# Substitutions in a minibinder against a DUF4145 protein

The target was a bacterial DUF4145 domain-containing protein.

Target sequence: MWKASYAMLRLRFYDASLVLLRKLIETLIIELFEKHKEQDKIKDPKTQNFYFLSDLISCLLAETRSWSISRNAQKALPEIKKYGDLSAHNRRFNARKPDLDKLKSDIRIVIEELVHLTF

Starting minibinder: MDREEAYLQAFEEVLKAIESSPFERDRRVIVSLLWKLLDAITASDEDAEYYFDETVRSIKRELERLRRAQ

Computed backbone of the complex, before any changes:
């Protein structure tokens, strides 16, 4: 029997946290579109399933003027989109402390903006 | 319960609380707990392990307090 050191355990925390944060951001974007009754814009026309993170962000950015999305969120959203594109294709324990540290500020800006815009 | 399970459980409970809260004020308070979890795992290596368990317990206590206040 063996235990992971705390340093190895933190690597798993970084990855799991980013996975869960992605799901939260996806949920909040969907809620914002539903509030505006525009949810048809965030569905794949072929499958009728809601888009995932990268496409949801693209749709959200297209509503910048309509919904008065803050400049800070407009800058943060593309950074999160880039991560979403990479993590969807090349999953391992690639999310590291520098990745989370870099994204943490952008994620905070976006989640706080989405909560503000939805309510 | 080991640390990974405790962390993931606390994280998922915070997420569920955000999604289920109907009011902006409550959501903003619960989102601040999310930031405490992220700060706990991104703290400097020397201090992070020492305080990790108490941070997770503190967040679980705050979530329970918020549920009872409703």

All structures were predicted, and each effect came from comparing modelled interfaces rather than from measurement.

## Contacts along the first two helices

Trial 1 changed the starting design, the first parent, by L to A at position 15 and F to L at position 52. L15 had packed against target L20 and L24, and F52 against target Y6 and F13. The variant was predicted to bind much more weakly. A15 only grazed target L24, and L52 kept only target F13, suggesting that too much nonpolar surface had been removed.

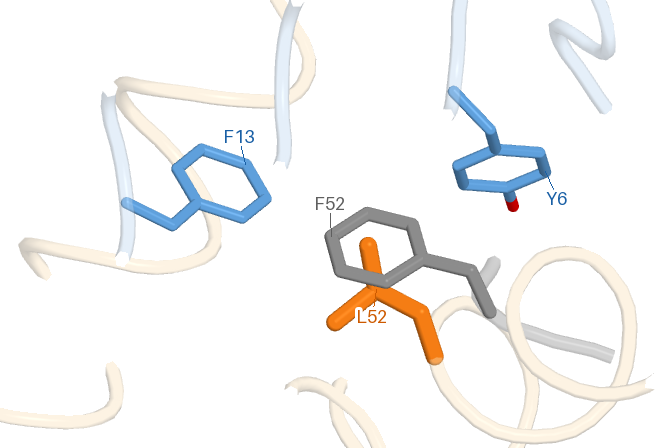
F to L at position 52 beside target Y6 and F13, with the old side chain gray, the new one orange and target residues blue. Throughout, dashed lines are the polar contacts of just the one model drawn; some don't hold up in repeat predictions, and the text doesn't count them.

Trial 2 combined L to V at position 34 with I to L at position 41. L34 had touched target L21, while I41 had packed on target F13 and Y14 and made backbone hydrogen bonds with target R10 and Y14. The pair was expected to hurt badly. V34 met target L20 and L24 instead, and L41 reached target L100 but lost the Y14 hydrogen bond. Both positions remained nonpolar, so shape probably mattered.

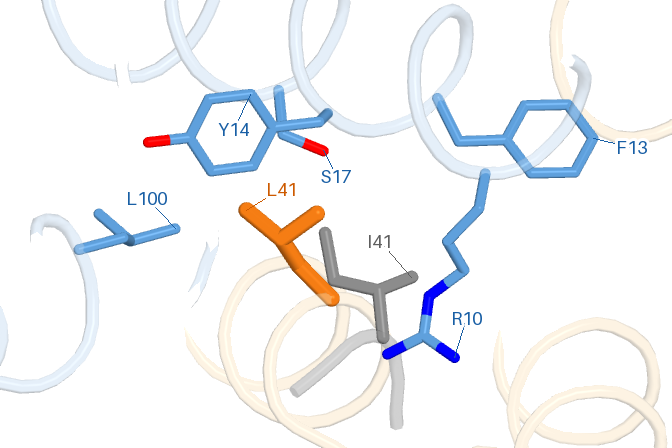
I to L at position 41, with target R10, F13, Y14 and L100.

Trial 3 made three substitutions: F to K at position 11, E to H at position 19 and F to L at position 52. F11 had covered target S17, L20 and L21, E19 target T27, and F52 target Y6 and F13. Weaker binding was predicted. The binder shifted, K11 and H19 hydrogen-bonded to target T27 and E31 respectively, and L52 had no stable contact. Lysine was plausibly a poor partner for the leucines the ring had covered.

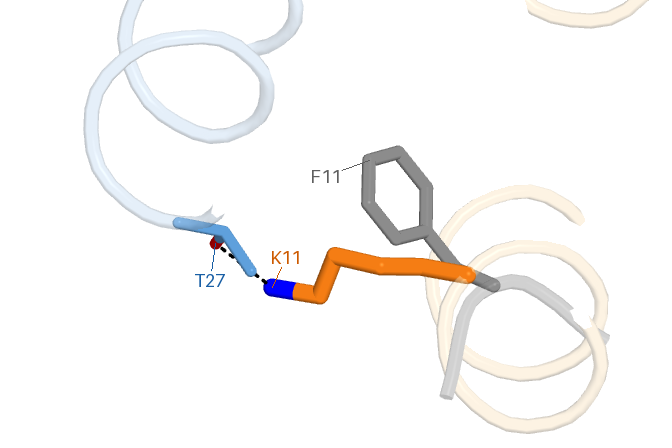
F to K at position 11 near target T27, with the old binder overlaid on the new pose.

Trial 4 introduced I to F at position 18, W to Q at position 35 and T to Y at position 42. I18 had touched target L24, W35 target R108, I111 and E112, and T42 target K97, L100 and K104. These substitutions were expected to hurt greatly. No reliable binding pose emerged, leaving the cause unresolved.

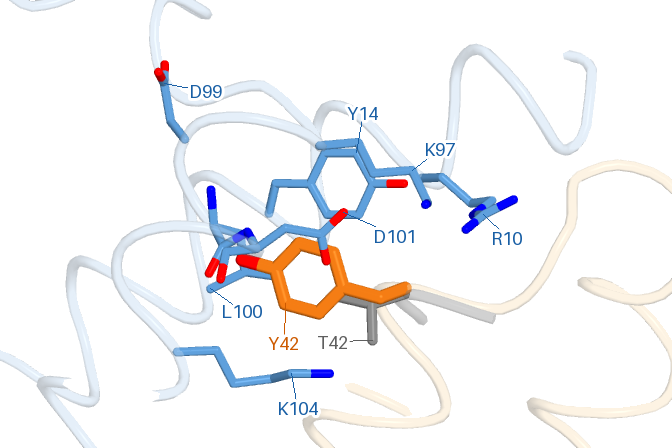
T to Y at position 42, overlaid on the parent's pose near target K97, L100 and K104.

Trial 5 paired L to D at position 15 with E to D at position 24. The old residues had rested on target L20 and L24, and on target F119, respectively. Predicted binding was far weaker. D24 still touched target F119, while D15 formed a salt bridge with target K23 but lost target L24. As in trial 1, position 15 appeared to need a sizeable nonpolar group.

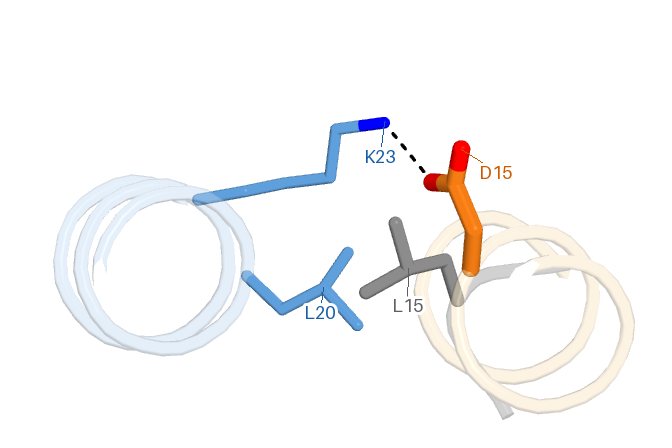
L to D at position 15 beside target L20 and K23, with the old binder overlaid on the new pose.

## The second helix and its neighbours

Trial 6 combined E to I at position 24, L to Q at position 38 and D to Q at position 39. E24 had touched target F119, L38 had packed on target L21 and K104, and D39 had formed salt bridges with target K104 and R108. The variant was predicted to bind much more weakly, and its placement was uncertain. Losing either the leucine or the negative charge could have contributed.

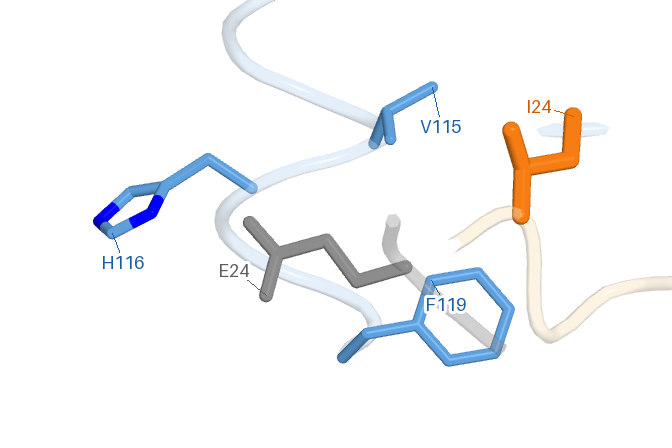
E to I at position 24, overlaid on the parent's pose near target V115, H116 and F119.

Trial 7 made one substitution, I to E at position 41, where isoleucine had contacted target R10, F13 and Y14. This was expected to hurt severely. E41 lost those contacts and hydrogen-bonded to target S17, whose bond with binder Y7 disappeared. A carboxylate was probably ill suited to this aromatic patch.

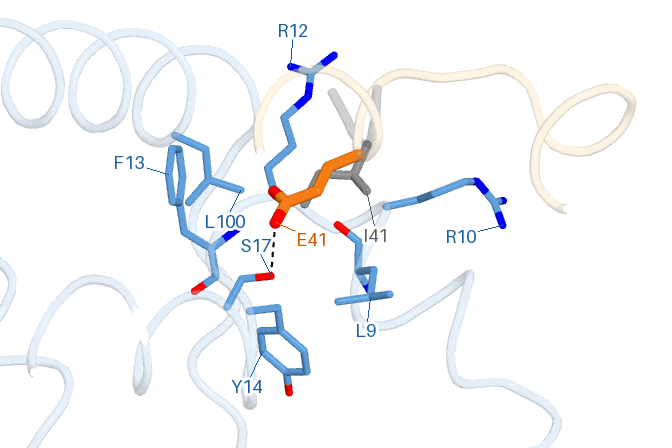
I to E at position 41, with target R10, F13, Y14 and S17.

Trial 8 introduced E to R at position 19, V to I at position 31 and S to D at position 44. E19 had touched target T27 and V31 target I111, while S44, in a loop, had no stable contact. The variant was predicted to bind more tightly and became the parent. R19 packed on target L24 and T27 and took over the salt bridge to target E31 from binder R27. I31 met target E112 and V115, and D44 paired with target K97. Complementary charges and extra packing may both have helped, though no substitution was isolated.

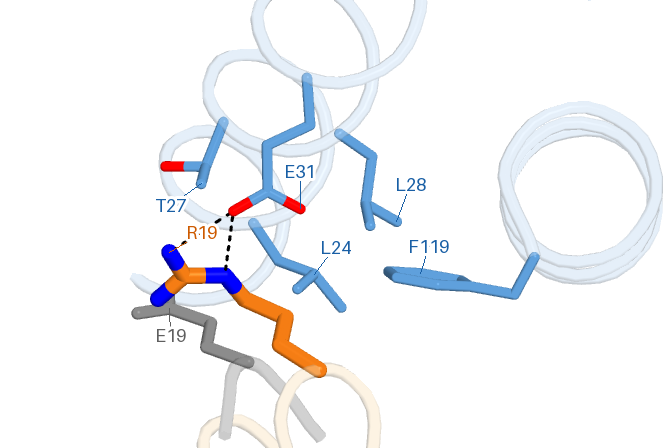
E to R at position 19, with target L24, T27 and E31.

Trial 9 changed L to F at position 34, which had packed on target L21. A much weaker complex was predicted. F34 touched target L21 and L24, but binder F11, L15 and R19 each lost a contact with a target leucine. The ring probably crowded its neighbours; with trial 2, this suggested a close fit for leucine.

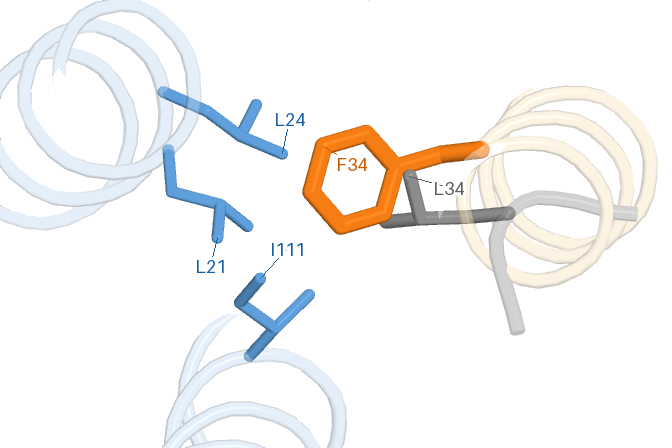
L to F at position 34, with target L21, L24 and I111.

## The first and third helices

Trial 10 combined I to N at position 30, F to L at position 52 and E to A at position 64. Only F52 had made stable contacts, with target Y6 and F13. Predicted binding was essentially unchanged, and the parent was retained. L52 kept both contacts, while N30 and A64 made no stable ones. Leucine thus seemed tolerable at 52, pointing to the accompanying substitutions in trials 1 and 3.

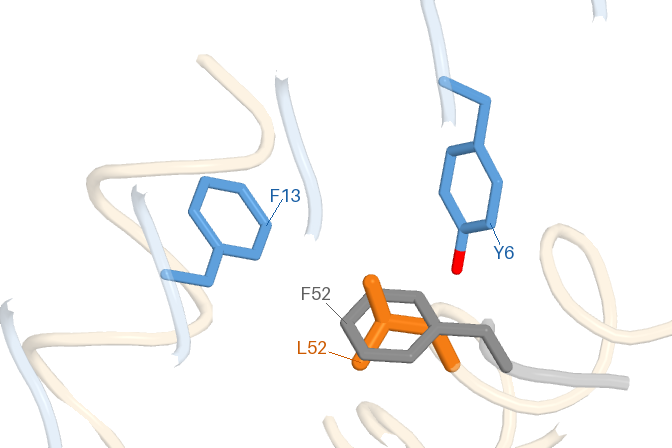
F to L at position 52, with target Y6 and F13.

Trial 11 paired Y to I at position 7 with R to N at position 19. Y7 had packed on target F13 and hydrogen-bonded to target S17, and R19 had engaged target L24, T27 and E31. The pair was expected to hurt considerably. The binder moved, I7 retained only target F13, and N19 scarcely reached target T27 and E31. Loss of the ring, the long charged side chain or both was the likely cause.

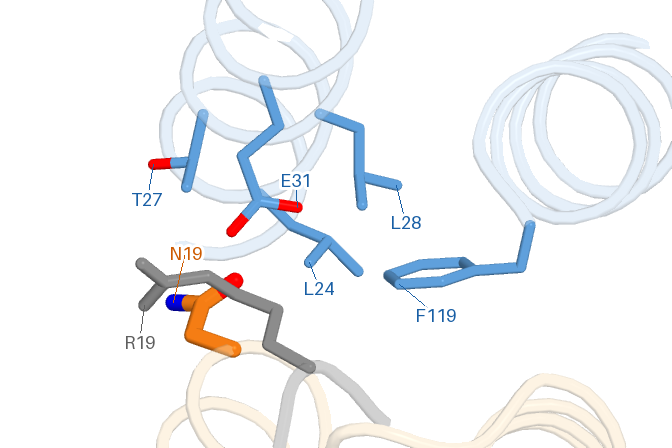
R to N at position 19, with target L24, T27 and E31.

Trial 12 introduced Y to F at position 7 and E to L at position 12. Y7 had contacted target F13 and S17, and E12 target L20. Together they were expected to help, and both were carried forward. F7 stayed on target F13 without the S17 hydrogen bond, which therefore seemed dispensable. L12 gave target L20 a nonpolar partner, plausibly a better match than glutamate.

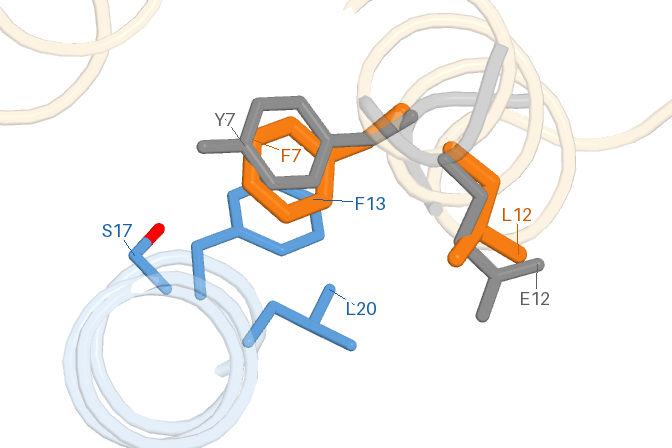
Y to F at position 7 and E to L at position 12, with target F13, S17 and L20.

## The middle and ends of the second helix

Trial 13 changed W to F at position 35, where tryptophan in this parent had packed only on target R108. Tighter binding was predicted, making this variant the parent. F35 contacted target K104, I107, R108 and I111. The smaller ring apparently fitted better between the isoleucines and the aliphatic stems of the basic residues.

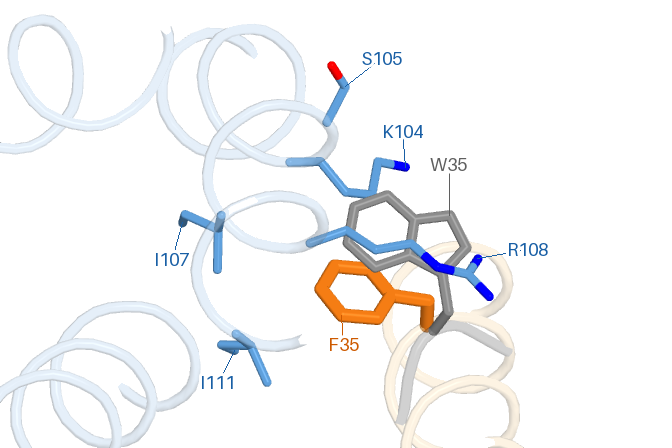
W to F at position 35, with target K104, I107, R108 and I111.

Trial 14 combined L to F at position 38 with D to S at position 39. L38 had packed on target L21, L100 and K104, and D39 had paired with target K104. The variant was predicted to bind far more weakly and had no dependable pose. Crowding or the lost salt bridge might have been responsible; as in trial 6, the two positions changed together.

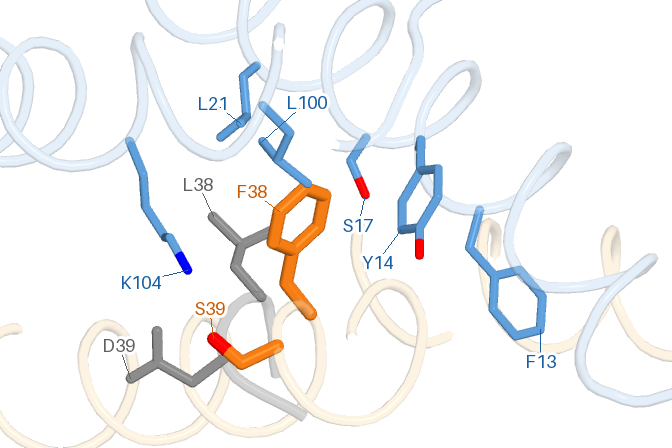
L to F at position 38 and D to S at position 39, overlaid on the parent's pose near target L21, L100 and K104.

Trial 15 paired R to E at position 27 with I to K at position 41. R27 had rested on target V115 and F119, and I41 had contacted target R10, F13, Y14 and L100. This was expected to hurt greatly, and the binder could not be placed reliably. A charge at 41 was again a plausible cause, although the reversal at 27 may have contributed.

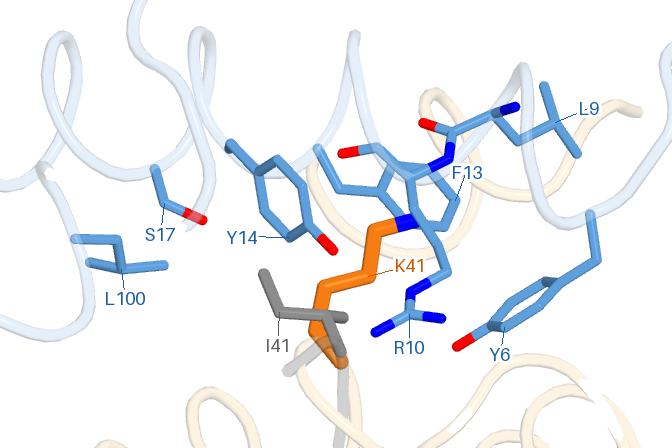
I to K at position 41, overlaid on the parent's pose near target R10, F13, Y14 and L100.

Trial 16 introduced R to M at position 3, F to V at position 7 and I to W at position 41. R3 had brushed target Y6, L9 and F13, F7 had packed on target F13, and I41 had met target R10, F13, Y14 and L100. Much weaker binding was predicted. The pose changed, with M3 on target F13, V7 on target L20 and W41 on target S17. Tryptophan was probably too bulky for the isoleucine's site, and losing the ring at 7 may have added to the effect.

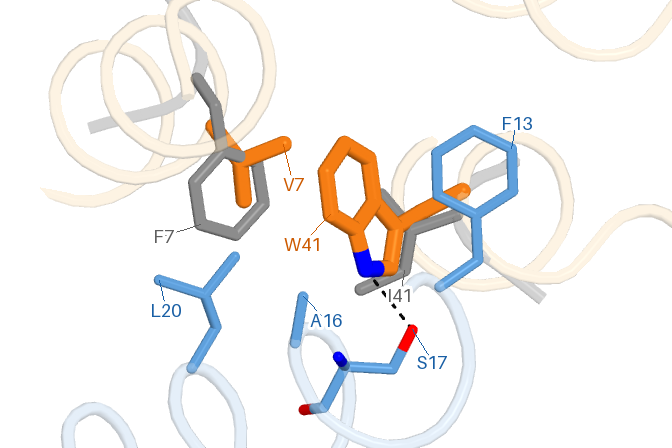
I to W at position 41 and F to V at position 7 near target F13, S17 and L20, with the old binder overlaid on the new pose.

## The complete interface

The best design came from trial 13 and carried the substitutions of trials 8, 12 and 13. Its interface was modelled with confidence, and it was predicted to bind much more tightly than the starting design.

Final minibinder: MDREEAFLQAFLEVLKAIRSSPFERDRRVIISLLFKLLDAITADDEDAEYYFDETVRSIKRELERLRRAQ

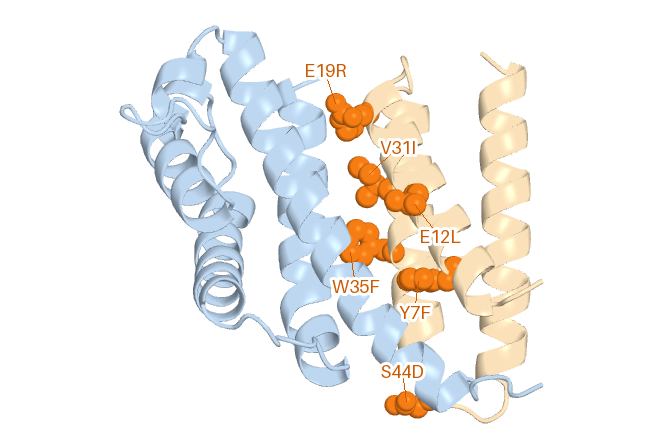
The final complex, with the target pale blue, the binder pale orange and side chains that differ from the start as orange spheres.

The predictions favored a closely fitted nonpolar core. Binder F11, L12, L15, L34 and L38 covered the target's L20, L21 and L24, while F7, I41 and F52 gathered around target F13, with leucine apparently tolerated at 52. Phenylalanine at 35 and isoleucine at 31 suited the target helix running from K104 to V115. At the edges, the favored design matched charges: binder R19 with target E31, E4 with target R12, D39 with target K104, and D44 with target R10 and K97.

The clearest things to avoid were glutamate at binder position 41 and phenylalanine at 34, each unfavorable alone; every tested replacement at either position accompanied much weaker predicted binding. Evidence from combined substitutions also argued against small or charged residues at 15, lysine at 11, loss of the ring at 7, and replacing L38 and D39 together.